A helical surface built largely from small and nonpolar side chains poses a chemical problem: a binder must cover enough of it to displace water while still satisfying the hydroxyls and charges scattered across it. The target here was a ferritin-like domain-containing protein from Nocardioidaceae, and the binder was a nanobody. All structures and outcomes came from prediction rather than measurement, so real binding may differ.

Target sequence: MTPLQALQRTLAGEHAAVYVYGVLGGRVSLSREPELAGLLSTAYVVHRGRRDQLTAMVRAKGGDPVAAEVSYELPNAATTQAQLRSAALVTERRCSATYADMAGSTSRADRRWAVDALTDTAVRELGFGGRPDAYPGVAEL

Starting nanobody: QVQLVESGGGLVQAEGSLRLSCLVSGDVYNLDNMGWYRQAPGKQREFVARILGVRRIEYADSVRGRFTISKDNSKKTLYLQMGSLQPEDTAVYYCRLDNFRDYWGQGTQVTVSS

Predicted starting complex, target first:
């Protein structure tokens, strides 16, 4: 996979994450789940930032950034507060796999970006109640 | 009703310093994702600095090492300490709170004379 292809796949993943977190944010109970609401809003800000950074990185390589789809399938029904937390965790795990693939297909600044994103996502998974992997992005060891 | 009110802008000579403040009023559930943006005449609004969650601080490359962002949650106030100011820093500076609802202040003018 070329570096440009890796950036575009990662950008496509960020589009999905932004959509999912936008939906989860609209459903979280601010009064009953203020901690979850904080985690979701921070993740939403982070993924929008990554989308913007990847868009610029794609353009810097002469590519045309892939557009977001109109909508995406949620990881679950997202009707209870526990389901919102679980959907966020699944989303971060999907992003973690994508960042690991990008790190393997890129070098220098692009690889550093992917490794930083992978590290950050591992910490965010803990916040959503996930178990830490021994090696980020290598879940089957 | 949530409001963000910036203060501390003004006219300063190059190499000077300013400290901006942003007071948050109204009911918000947290102050975790706050930042500063700026807009020079004829340009798009650009990122300057932000605090994400409890511990993450990010700066635009153009201000790293010269500006320091900080927050006092007990006073509901975000700060931007600006040092080594240059004419290129001339802009309206906006405070932002981003917690699924996007709140912006009215802005405070910073003018750096050469």

Numbering runs sequentially along each chain, not by an antibody scheme, and swapped residues always belong to the binder. At the start, the binder's CDR1 loop lay near target Leu30, Ala37, Ser41 and Thr42, CDR2 reached Val45 and Asp120, and CDR3 spanned Gly25 to Arg48. This nanobody was the initial running best.

The first design put leucine in place of Asn30, which grazed target Gly38, and lysine in place of Phe100, which lay against target Gly25, Leu40, Ser41 and Tyr44. Predicted affinity fell sharply relative to the running best. No reliable pose emerged. A charged amine probably suited that largely nonpolar patch poorly, though the two swaps were not separated.

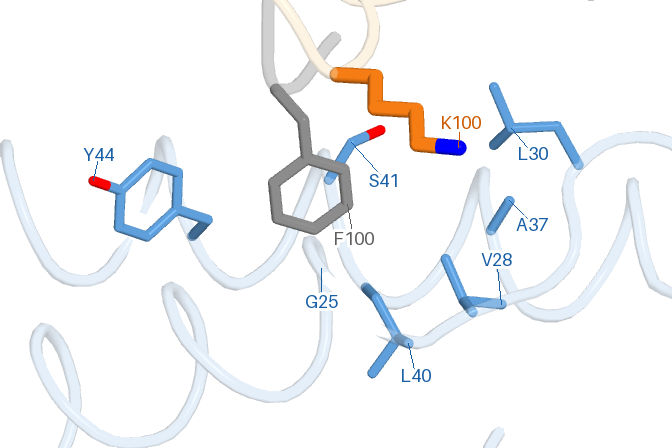
Lysine in place of Phe100, overlaid on the earlier pose near target Gly25, Leu40, Ser41 and Tyr44, with the old side chain gray, the new one orange and target residues blue. Only one of the repeated predictions is pictured each time, with dashes for its possible hydrogen bonds; the text goes by what most predictions agree on, which may be fewer bonds.

Next came isoleucine in place of Arg55, a CDR2 residue with no steady partner, and glutamine in place of Asn99, which brushed target Ser41. This binder was predicted to underperform the running best. Its placement was uncertain, and such sparse original contacts did not explain the loss.

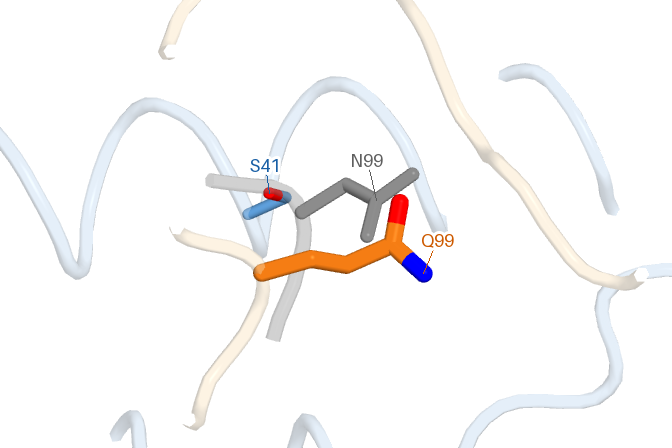
Glutamine in place of Asn99, beside target Ser41.

The third design had leucine in place of Tyr29, isoleucine in place of Leu52 and glycine in place of Asp98. The tyrosine had touched target Leu30 and Ala37 and hydrogen-bonded to Ser41. Leu52 and Asp98 had both met target Val45, and Asp98 had formed a salt bridge with target Arg48. The prediction was a regression from the running best. No pose could be trusted; removing both a hydrogen-bonding hydroxyl and a paired charge was a plausible cause.

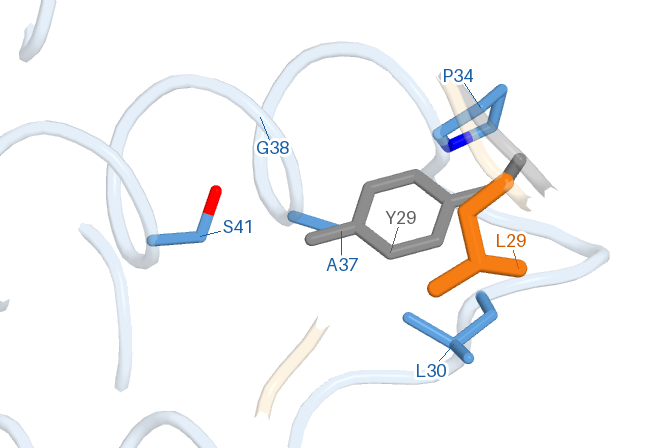
Leucine in place of Tyr29, overlaid on the earlier pose near target Leu30, Ala37 and Ser41.

The fourth design put isoleucine in place of Val28, isoleucine in place of Asp32 and phenylalanine in place of Asn99. Val28 had no steady contact, while Asp32 and Asn99 only skimmed target Thr42 and Ser41, respectively. The combination was likely an improvement, and became the running best. Ile28 stayed free, Ile32 settled on target Gly38, and Phe99 covered target Leu30, Ala37 and Ser41. Tyr29 shifted from target Leu30 and Ala37 to Pro34, Leu52 gained target Thr42 and Val46, and Phe100 lost target Tyr44. Glycine and alanine leave room on a helix for a partner's side chains, so added nonpolar burial probably helped.

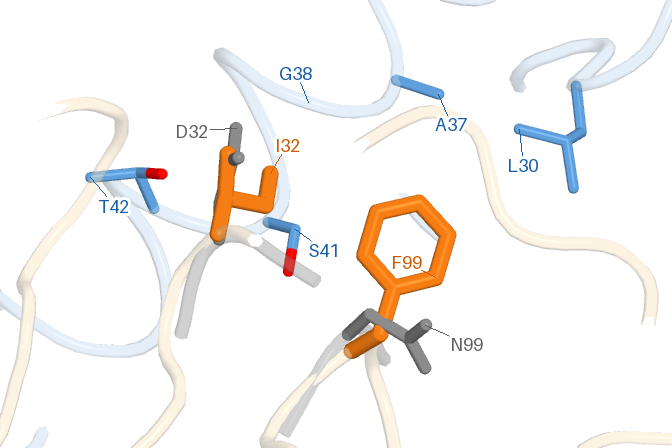
Phenylalanine in place of Asn99 and isoleucine in place of Asp32, with target Leu30, Ala37, Gly38, Ser41 and Thr42.

The fifth design tried valine in place of Leu52, glycine in place of Phe99 and methionine in place of Phe100. The leucine had rested on target Thr42, Val45 and Val46, and the rings had covered a patch including target Gly25, Leu30, Ala37, Leu40 and Ser41. In short, binding was predicted to be much worse. No dependable pose remained, perhaps because every swap removed nonpolar bulk from the interface.

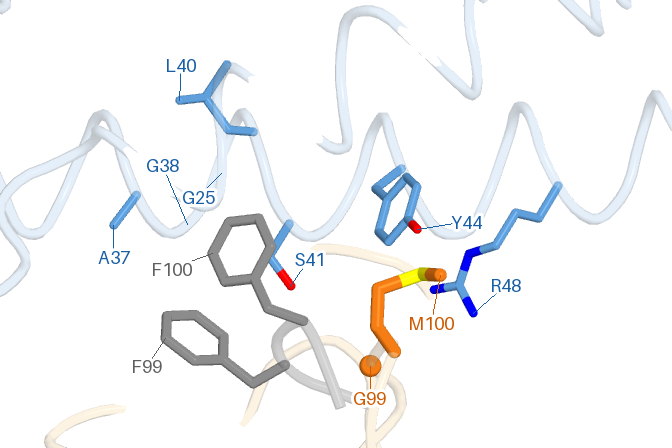
Methionine in place of Phe100 and glycine in place of Phe99, overlaid on the earlier pose near target Gly25, Ala37, Leu40 and Ser41.

The sixth design used glutamate in place of Asp27, which just reached target Leu30, and leucine in place of Ile57, which had no steady contact. The pair favored predicted binding and was carried forward. Glu27 lay against target Leu30 and Leu57 remained unengaged, while Leu52 lost target Thr42 and Phe100 lost target Ala37. Glutamate's extra methylene may have supplied useful reach.

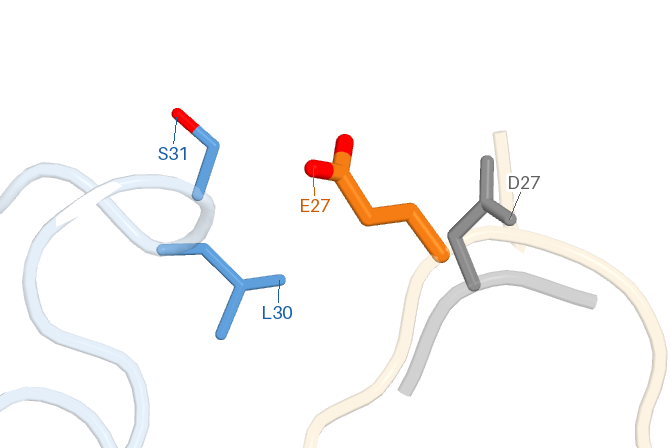
Glutamate in place of Asp27, near target Leu30 and Ser31.

The seventh design had valine in place of Ile28, phenylalanine in place of Tyr29 and glutamate in place of Asp98. Ile28 had grazed target Leu30, and Tyr29 had touched target Pro34 and Glu35. Asp98 had met target Val45 and Arg48, with a backbone hydrogen bond to Ser41. Predicted affinity decreased. Val28 had no steady partner, Phe29 kept the tyrosine's contacts, and Leu52 regained target Thr42. Glu98 retained target Ser41 and Val45 but lost the salt bridge to Arg48, suggesting that the right charge also needed the right length.

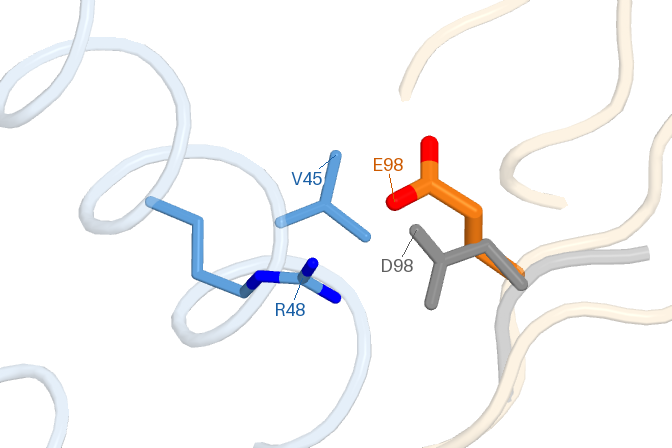
Glutamate in place of Asp98, beside target Val45 and Arg48.

Then came asparagine in place of Gly53, which brushed target Thr42, and serine in place of Asp98, the partner of target Arg48. This binder was expected to fall far short of the running best. It had no convincing pose. Serine could not supply the salt bridge, and a side chain at position 53 may also have strained CDR2.

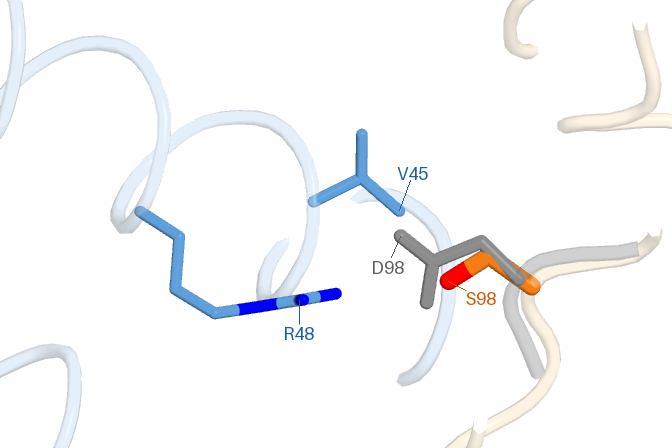
Serine in place of Asp98, overlaid on the earlier pose beside target Val45 and Arg48.

The ninth design put lysine in place of Ile28, valine in place of Phe99 and leucine in place of Phe100. Ile28 had skimmed target Leu30, and the rings had flanked target Ser41, with Phe100 again reaching target Tyr44. The computed result was a large regression. The pose was unresolved. Valine and leucine kept the hydrophobic character, so ring size and flatness may have mattered, though the lysine clouded that inference.

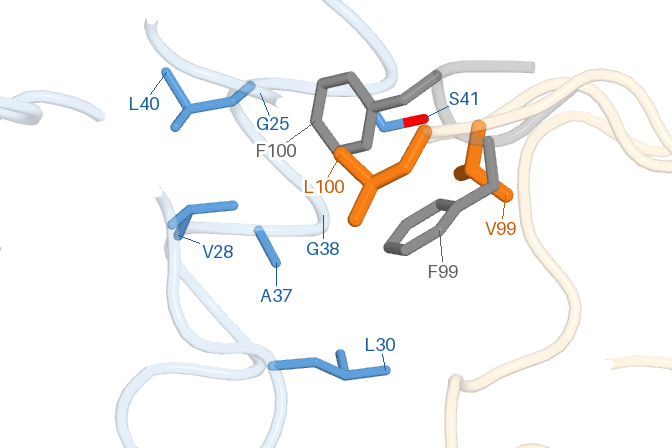
Leucine in place of Phe100 and valine in place of Phe99, overlaid on the earlier pose near target Gly25, Leu30, Ala37, Leu40 and Ser41.

The tenth design combined isoleucine in place of Asn30, serine in place of Arg55 and glycine in place of Arg101, none of which touched the target steadily. This was likely an improvement, and it became the running best. The new residues made no steady contact either. Leu52 regained target Thr42, while Tyr29 left target Pro34 and Glu35 and Phe100 left target Val28. The contacts offered no clear explanation for the gain.

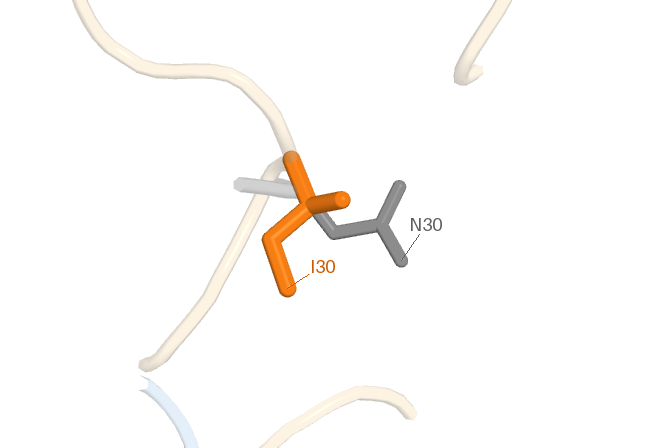
Isoleucine in place of Asn30, with no target residue close enough to draw.

The eleventh design had phenylalanine in place of Ile32, arginine in place of Leu52 and phenylalanine in place of Val54. Ile32 had sat on target Gly38, Leu52 had covered target Thr42, Val45 and Val46, and Val54 had been free. Put briefly, predicted binding was far weaker. No credible pose was found. Crowding, or a charge against the target's valines, could have been responsible.

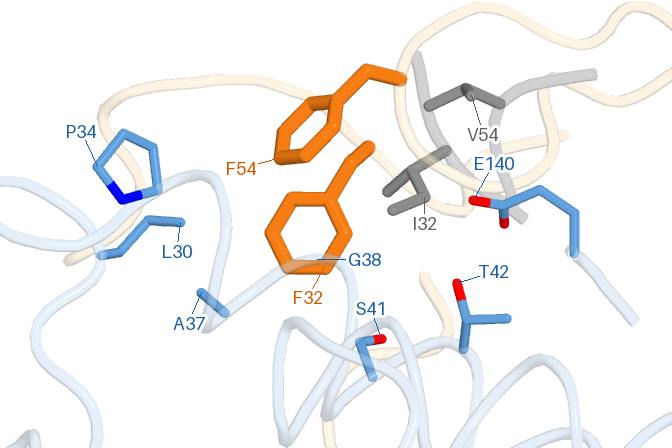
Phenylalanine in place of both Ile32 and Val54, with target residues including Pro34, Gly38, Thr42 and Glu140.

The twelfth design put aspartate in place of Arg50, which grazed target Val45, and leucine in place of Phe100, which met target Gly25, Leu40, Ser41 and Tyr44. These swaps strongly disfavored predicted binding. The binder could not be placed reliably. As with lysine and methionine at position 100, losing the ring was a plausible cause, but the charge reversal may have contributed.

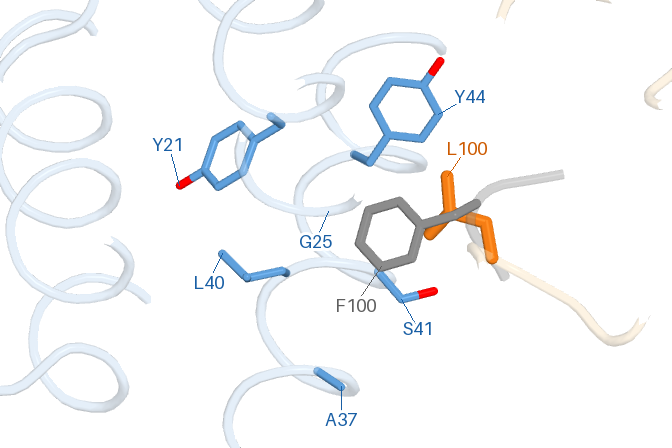
Leucine in place of Phe100, among target Tyr21, Gly25, Ala37, Leu40, Ser41 and Tyr44.

The thirteenth design used phenylalanine in place of Tyr29, by then only brushing target Leu30, and alanine in place of the unengaged Val54. Predicted affinity was about maintained, and the running best stood. Neither new residue had a steady contact, so both positions seemed peripheral in this pose.

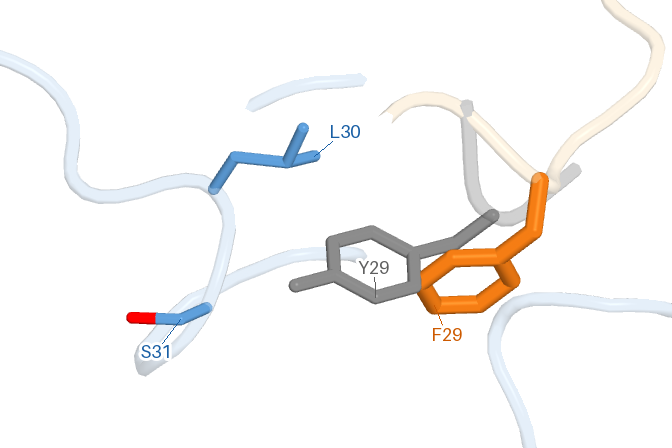
Phenylalanine in place of Tyr29, near target Leu30 and Ser31.

Another design put tyrosine in place of Ile32, which lay on target Gly38, and threonine in place of the free Val54. It was predicted to underperform the running best. Tyr32 still covered target Gly38 and Thr54 made no steady contact, so the contacts left the decline unexplained, though a ring may have fitted less well.

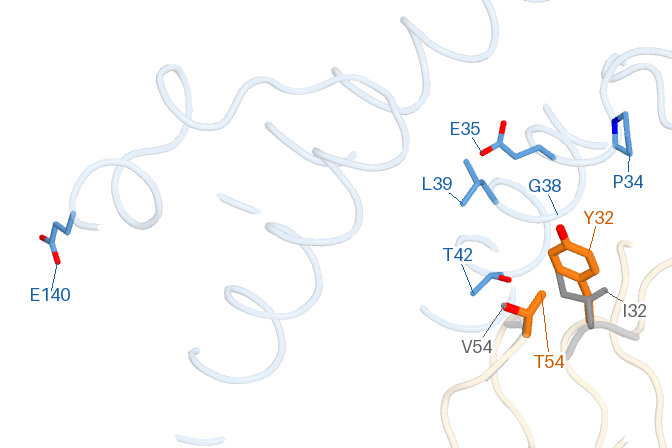
Tyrosine in place of Ile32 and threonine in place of Val54, with target residues including Gly38, Thr42 and Glu140.

The fifteenth design had leucine in place of Ile32, over target Gly38, and asparagine in place of Arg56, which formed a salt bridge with target Asp120. The modelled outcome was a regression. Leu32 kept its contact, but Asn56 found no partner and Leu52 lost target Thr42. The missing salt bridge was a likely contributor, although the change in branching at position 32 could also have mattered.

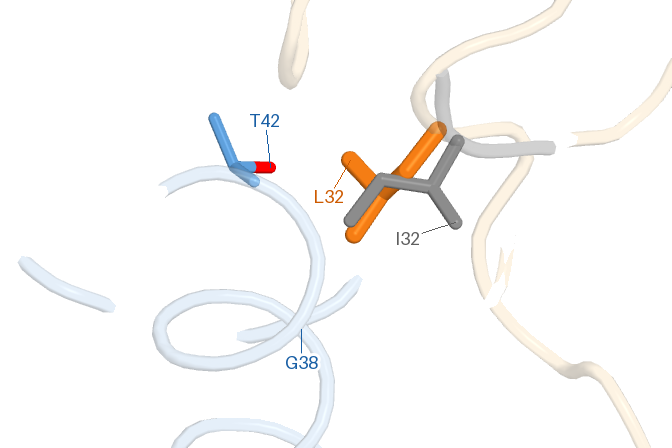
Leucine in place of Ile32, beside target Gly38 and Thr42.

The best design overall was the tenth, carrying Glu27, Ile28, Ile30, Ile32, Ser55, Leu57, Phe99 and Gly101. It was predicted to bind far better than the start, with moderate confidence in its interface.

Final nanobody: QVQLVESGGGLVQAEGSLRLSCLVSGEIYILINMGWYRQAPGKQREFVARILGVSRLEYADSVRGRFTISKDNSKKTLYLQMGSLQPEDTAVYYCRLDFFGDYWGQGTQVTVSS

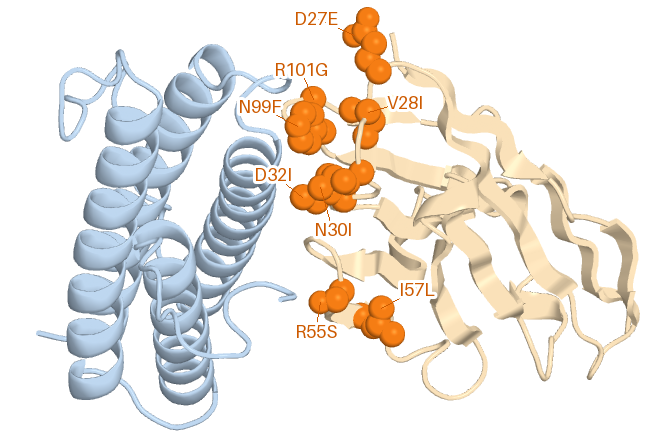
The final complex, with the target pale blue, the binder pale orange and side chains that differ from the start as orange spheres.

Because swaps always came in groups, each positional preference remained an inference. The predictions favored neighboring aromatic rings in CDR3, with Phe99 on target Leu30, Ala37 and Ser41, and Phe100 on target Gly25, Leu40, Ser41 and Tyr44. They also favored medium aliphatic side chains, with Ile32 over target Gly38 and Leu52 over target Thr42, Val45 and Val46. The polar anchors were the short acid Asp98 against target Arg48, the long base Arg56 against target Asp120, and Asn33, never swapped, hydrogen-bonding to target Ser41 and Thr42. On this evidence, the changes to avoid were giving up either ring, putting a ring at position 32, placing charge at 52 or 100, and disturbing either salt bridge.